# Shaping a minibinder against a Bursaphelenchus Kunitz domain protein

The target is a BPTI/Kunitz inhibitor domain-containing protein from Bursaphelenchus, possibly shown only in part: MIVEVIFIFLISHVFCSEDYKNQCNLTITPNLSTKLEQCEGNKCKEGFECNKDICCPTKALICAQPMESGKEVVDYIHTGRFGYDPRLNNCIKFSYFGSEGNYNNFEKFQDCRALCA

The starting design is a helical minibinder of 66 residues: NQEELDVLLKQLSEDDEDEEWIIEFFRDVYKMPGGKEILERLFEIVKNNEKASKRLKKIYKIIKSQ

Predicted structure:
């Protein structure tokens, strides 16, 4: 009984964030309000793949999305983000306003290049 | 090809303090088939833009020495 309550509490704390590195072993860094879904029967919607019971975006989905600046966040310090641009077959810097956008969003050039280019 | 040049021109003209990524980017361009021709064309486009021209010369010197 107590172990089950502690387990649920720990899961909530571990999975309450948009931590794509820990949940999906992905280096993407979008700040989305949309949460990752749990797998259903080891299956996920198109564009996602099941990883440790979490539906994670695939490389194909991430690298195909257009770069999106998202929505402004109060007191967000604008640091550039990187995204893959198929016209260049490489990654390039773009302005990110702090929230939303999509999965084609990396803090580091090298991480974007390693996944998509 | 023109769209690629427009993107490159914009990046060279921006006041960006993160030099490491743009060097790696142009190193990738240099290695592409036809990459040297792209860089030569970019030099002609930016020749009257002092900031962009100096930045591109600095980058090219770095990537060529490697």
């Amino acid at each position: 009984m107590i172990v089950e309550v502690i387990f649920i509490f720990l899961i909530s704390h571990v999975f309450c964030s948009e931590d794509y590195k820990n949940q999906c072993n992905l280096t993407i860094t979008p700040n989305l309000s949309t949460k990752l879904e749990q797998c259903e029967g080891n299956k996920c919607k198109e564009g996602f793949e099941c990883n440790k019971d979490i539906c994670c975006p695939t490389k194909a989905l991430i690298c195909a999305q257009p770069m999106e600046s998202g929505k402004e966040v109060v007191d967000y310090i604008h640091t550039g983000r990187f995204g893959y641009d198929p016209r260049l077959n490489n990654c390039i810097k773009f302005s990110y306003f702090g929230s939303e956008g999509n999965y084609n969003n990396f803090e580091k050039f090298q991480d974007c290049r390693a996944l998509c280019a | 090809n023109q769209e690629e040049l427009d993107v490159l021109l914009k990046q060279l003209s921006e006041d960006d303090e993160d030099e490491e990524w743009i060097i790696e980017f142009f190193r990738d361009v240099y290695k592409m088939p036809g990459g040297k021709e792209i860089l030569e064309r970019l030099f002609e486009i930016v020749k009257n833009n002092e900031k962009a021209s100096k930045r591109l010369k600095k980058i090219y010197k770095i990537i060529k020495s490697q």

The site on the target comprises the strand residues Phe82, Asp85 and Asn90 through Lys93, the loop residues Arg87, Leu88 and Phe109, and the helical residues Gln110 and Arg113. The binder meets it with its first two helices and the loop between them. All structures and binding effects here are computed, and none is measured. Each trial alters the running best, and every substitution is in the binder.

1. Val7Ile. Val7, on the first helix, rests against the target's Leu88 and Ile92. Predicted affinity rises sharply, and this design becomes the running best. Ile7 keeps those partners and also reaches Arg87, while the binder's Gln11 gains contact with the target's Lys93. The extra carbon probably fills this largely hydrophobic patch more completely.

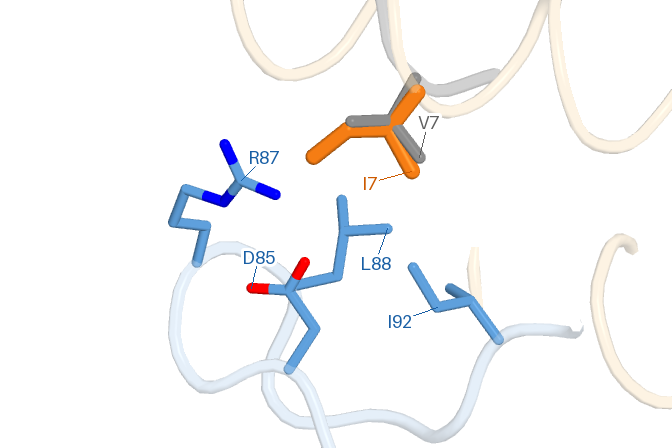
Val7Ile beside target Arg87, Leu88 and Ile92, with the old side chain in gray, the new one in orange and target residues in blue. Each close-up shows one of several predicted models, with close polar atoms joined by dashes; the description keeps to bonds found in a majority of the models.

2. Glu3Lys. Near the start of the first helix, Glu3 lies against the target's Arg87 and forms a salt bridge with it. Predicted affinity falls, so Glu3 stays. Lys3 only grazes the arginine. The likely cost is that an attractive pair of charges becomes a repulsive one.

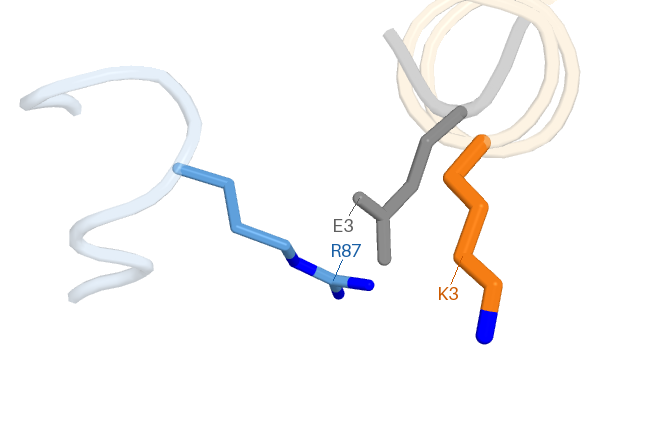
Glu3Lys beside target Arg87.

3. Glu24Lys. On the second helix, Glu24 touches the target's Phe109 and pairs with Arg113. The result is a steep fall in predicted affinity, and the substitution is dropped. The variant has no reliable bound position, so its contacts cannot be read. A positive charge near Arg113 is a plausible cause.

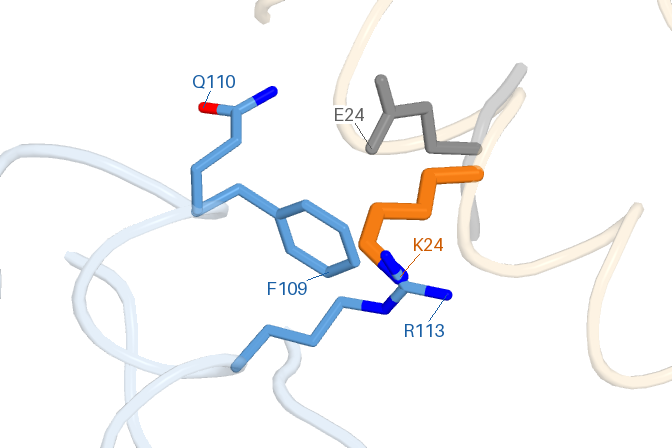
Glu24Lys overlaid on the earlier pose, with target Phe109, Gln110 and Arg113.

4. Trp21Leu. Trp21, also on the second helix, sits against the target's Phe82, Lys93 and Phe109. Predicted affinity falls far below that of the running best, which stands. No convincing complex emerges. Leucine is hydrophobic, but it probably lacks the reach and flat face needed to span these side chains.

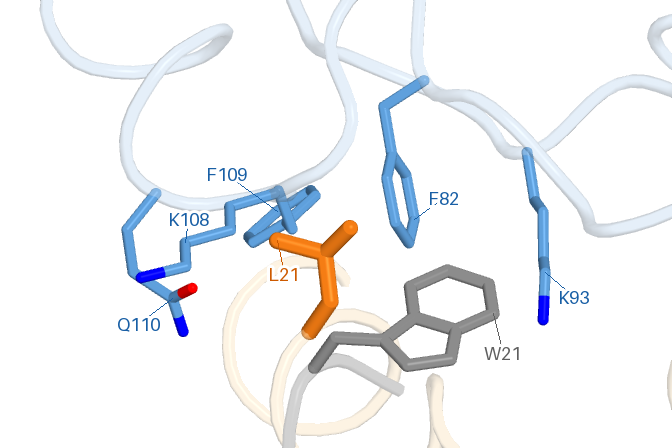
Trp21Leu overlaid on the earlier pose, with target Phe82, Lys93 and Phe109.

5. Gln11Leu + Asp28Ser. Gln11, on the first helix, touches the target's Ile92 and Lys93 and hydrogen bonds to the Lys93 backbone. Asp28, on the second, hydrogen bonds to Asn90 and forms a salt bridge with Arg113. With both replaced, predicted affinity falls heavily, and neither substitution is kept. The binding geometry becomes uncertain. Leucine's side chain cannot hydrogen bond and serine cannot form a salt bridge, so either loss could be responsible.

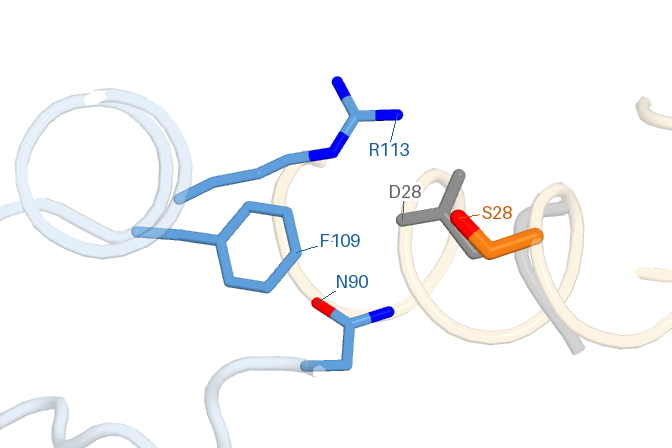
Asp28Ser overlaid on the earlier pose, with target Asn90, Phe109 and Arg113.

6. Ile7Leu + Asp28Ile. Ile7 contacts the target's Arg87, Leu88 and Ile92, while Asp28 makes its polar links to Asn90 and Arg113. This pair brings a large fall in predicted affinity and is discarded. Leu7 misses Ile92, and the binder's Gln11 no longer rests on Lys93. Ile28 still touches Asn90 and Arg113, but without a hydrogen bond or salt bridge. Altered branching at one position and lost polarity at the other may both contribute.

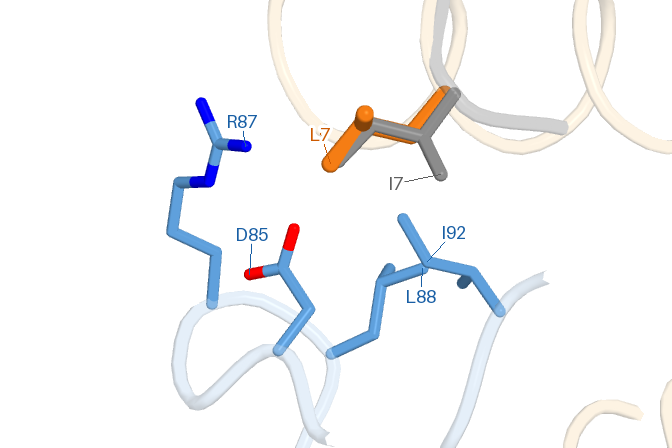
Ile7Leu beside target Arg87, Leu88 and Ile92.

7. Ile7Val + Gln11Glu. These neighbors on the first helix share the target's Ile92, with Ile7 extending toward Arg87 and Leu88 and Gln11 toward Lys93. Predicted affinity falls sharply, leaving the running best unchanged. Glu11 forms a salt bridge with Lys93 but loses the backbone hydrogen bond, and Val7 now touches Ile92 and Lys93. The helix appears to shift: the binder's Glu3 leaves Arg87, and its Glu4 approaches the target's similarly charged Asp85. Since Ile7Val undoes the gain of trial 1, the effect of Glu11 itself is unclear.

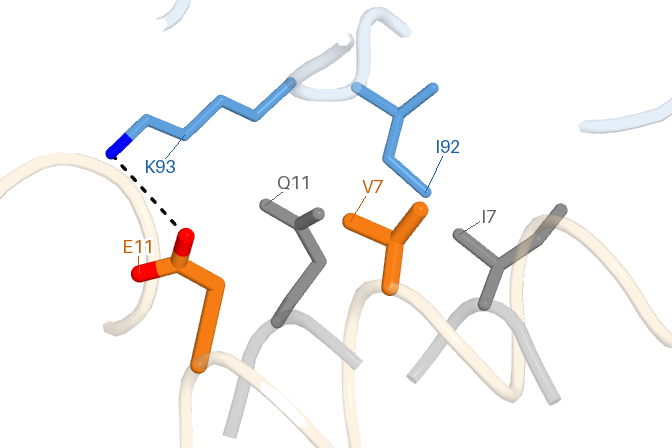
Ile7Val + Gln11Glu with target Ile92 and Lys93, the old binder overlaid on the new pose.

8. Glu14Ile. Glu14, in the loop after the first helix, hardly reaches the target's Lys93. Predicted affinity rises, and Ile14 joins Ile7 in the running best. The isoleucine settles against Lys93. Lysine has a long hydrocarbon stem beneath its charge, and covering that stem probably offers more than a loosely placed glutamate does.

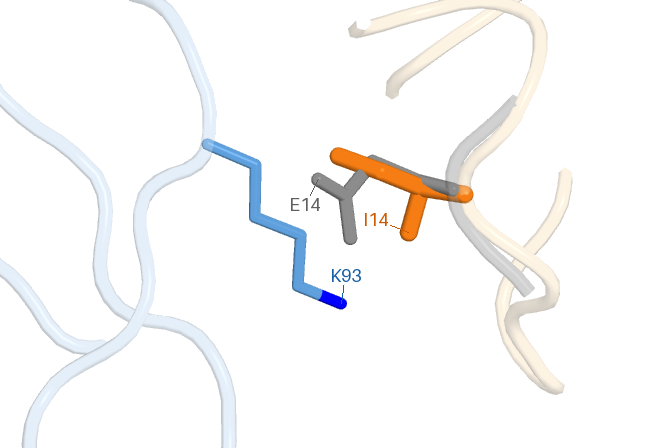
Glu14Ile beside target Lys93.

9. Leu8Glu. Leu8, on the first helix, makes only glancing contact with the target's Leu88. A large fall in predicted affinity follows, so the leucine remains. The variant cannot be placed with confidence, and so slight a contact does not explain the loss. Leu8 may support the binder's own fold, or a charge may be poorly tolerated beside the hydrophobic patch.

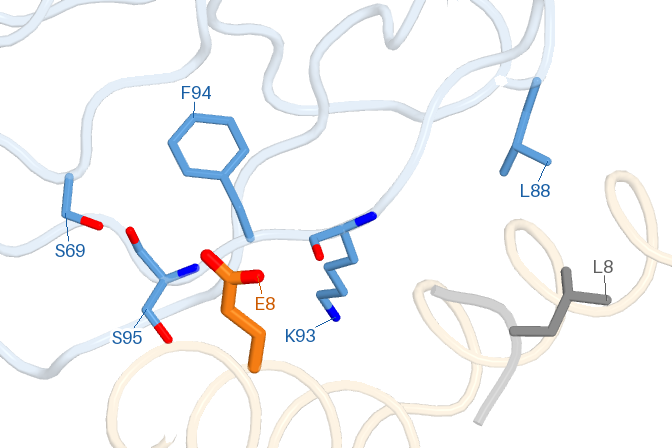
Leu8Glu overlaid on the earlier pose, with target residues including Leu88, Lys93 and Phe94.

10. Gln11Arg + Ile14Leu. Both original residues touch the target's Lys93, and Gln11 also contacts Ile92 and bonds to the Lys93 backbone. Predicted affinity falls a long way, and the pair is set aside. Arg11 still touches Ile92, but loses the hydrogen bond and lies near the positive Arg87. Leu14 finds no stable partner. Elsewhere on the binder, Glu3 loses its salt bridge and Ile7 leaves Ile92, although Trp21 gains that contact. Repulsion and poorer packing are both plausible, and this trial cannot separate them.

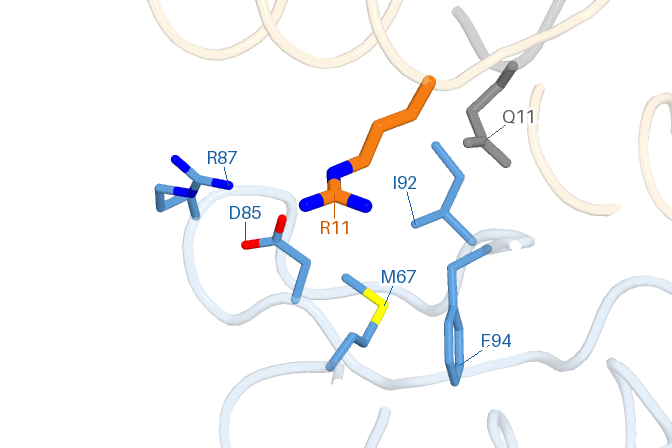
Gln11Arg with target residues including Asp85, Arg87 and Ile92, the old binder overlaid on the new pose.

11. Trp21Phe. The tryptophan spans the target's Phe82, Lys93 and Phe109. Predicted affinity holds about level, and the running best keeps Trp21. Phe21 reaches the same partners, and the binder's Asp18 gains a salt bridge with Lys93. Read alongside the leucine of trial 4, this suggests that an aromatic ring matters here, and that a single ring can suffice.

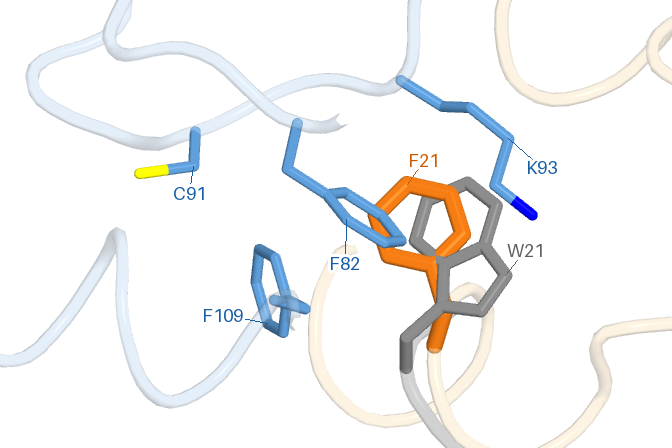
Trp21Phe among target Phe82, Lys93 and Phe109.

12. Asp28Glu. Asp28 links the target's Asn90 and Arg113. There is little change in predicted affinity, so the aspartate stays. Glu28 preserves the Arg113 salt bridge but gives up Asn90. That residue now hydrogen bonds to the backbone of the binder's Phe25, while the binder's Met32 reaches Leu88. The retained charge and these new contacts may make up for the loss.

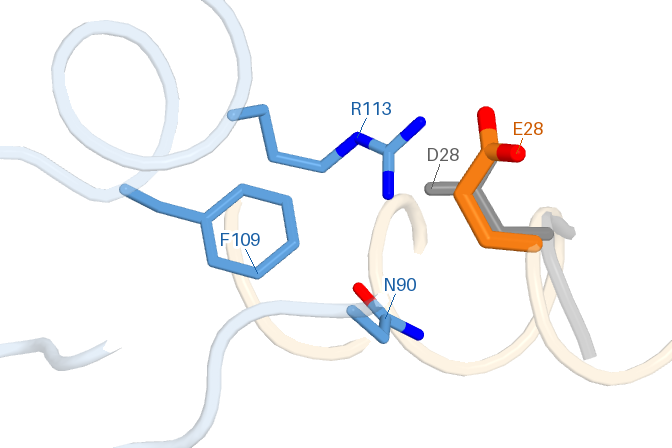
Asp28Glu beside target Asn90, Phe109 and Arg113.

13. Gln11Trp. Gln11 lies along the target's Ile92 and Lys93, hydrogen bonded to the latter's backbone. Predicted affinity falls steeply, and glutamine is retained. No dependable pose is found. A bulky, rigid ring probably cannot reproduce the fit and hydrogen bond of the slender amide. This agrees with trials 5, 7 and 10, though only here is position 11 changed alone.

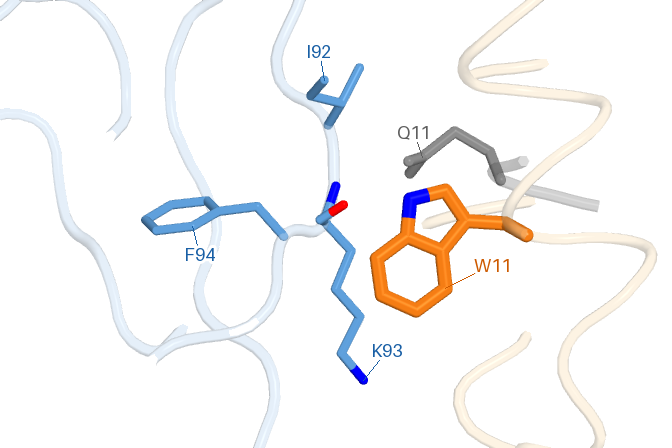
Gln11Trp overlaid on the earlier pose, with target Ile92, Lys93 and Phe94.

14. Glu24Leu. In the current running best, Glu24 touches the target's Phe109 and Gln110 and hydrogen bonds to Gln110. Predicted affinity barely moves, and the substitution is not carried forward. Leu24 keeps both neighbors without the hydrogen bond. A negative charge therefore seems dispensable, which suggests that the loss in trial 3 comes more from adding lysine than from removing glutamate.

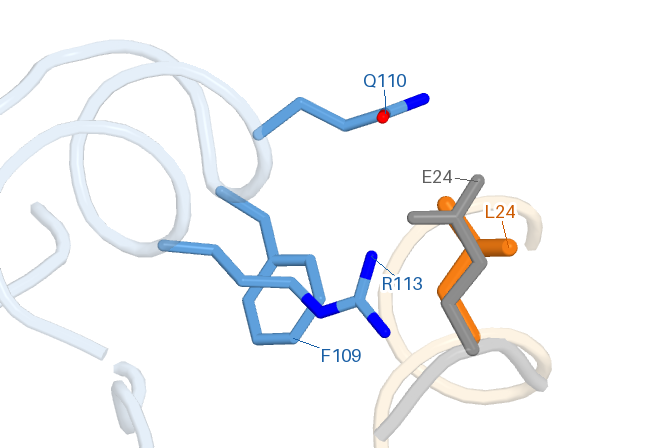
Glu24Leu beside target Phe109, Gln110 and Arg113.

15. Arg41Glu. Arg41, on the third helix, has no persistent contact with the target. The charge reversal leaves predicted affinity essentially unchanged, and Arg41 stays. Glu41 likewise makes no lasting contact, so this position is probably too distant for its charge to matter much.

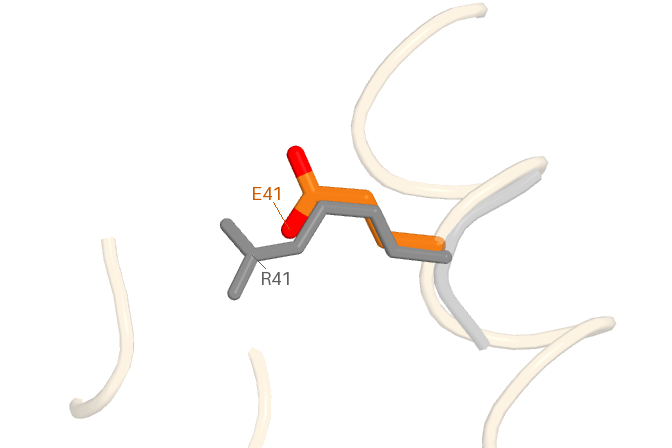
Arg41Glu, with no target residue close enough to be drawn.

16. Glu4Arg + Phe25Leu. Glu4, on the first helix, touches the target's Leu88, while Phe25, on the second, contacts Leu88, Ile92 and Phe109. Predicted affinity rises, and both substitutions enter the running best. Arg4 keeps Leu88 and adds a hydrogen bond to the Arg87 backbone, and Leu25 lies against Asn90 and Phe109. The binder's Leu8 now rests on Leu88, although Glu3 loses its salt bridge. The new hydrogen bond and the repacking may each help, but neither substitution is tested alone.

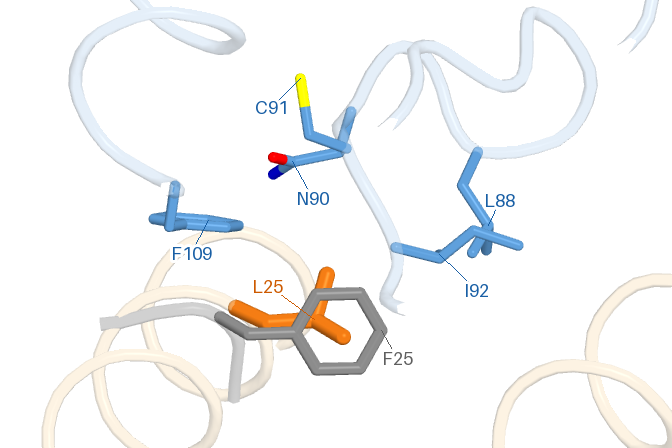
Phe25Leu among target Leu88, Asn90, Ile92 and Phe109.

The overall best design carries Glu4Arg + Val7Ile + Glu14Ile + Phe25Leu. Its predicted affinity is far above that of the start, and its interface is modelled with confidence: NQERLDILLKQLSIDDEDEEWIIELFRDVYKMPGGKEILERLFEIVKNNEKASKRLKKIYKIIKSQ

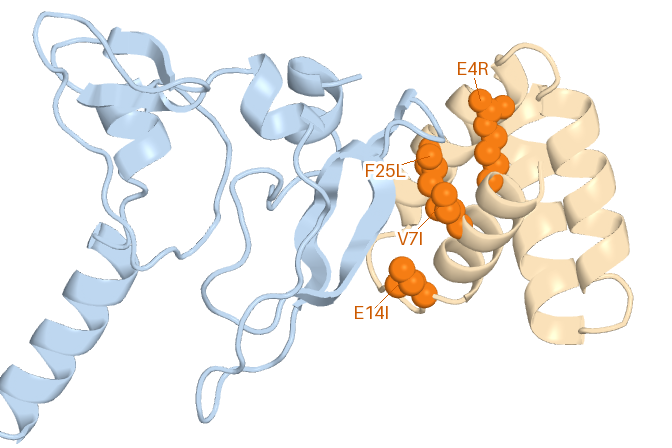
The final complex, with the target in pale blue, the binder in pale orange and side chains that differ from the start as orange spheres.

Against this target, the predictions favor close hydrophobic packing bordered by well-placed polar groups. On the binder's first helix, they favor isoleucine at 7 over the target's Arg87, Leu88 and Ile92, leucine at 8 beside Leu88, and glutamine at 11 bonded to the Lys93 backbone. In the loop, Ile14 covers Lys93, while the untested Asp16 pairs with its charge.

On the second helix, the predictions favor an aromatic ring at 21 against the target's Phe82, Lys93 and Phe109. Position 24 accepts glutamate or leucine. An acid at 28 facing Arg113 also appears useful, though it is removed only in paired substitutions. Arg4 and Leu25 are supported as a combination.

The choices to avoid are lysine at 3 or 24, near the target's arginines, along with glutamate at 8, tryptophan at 11 and leucine at 21. Every tested replacement of Gln11, alone or paired, comes with much weaker predicted binding, so that residue is best preserved.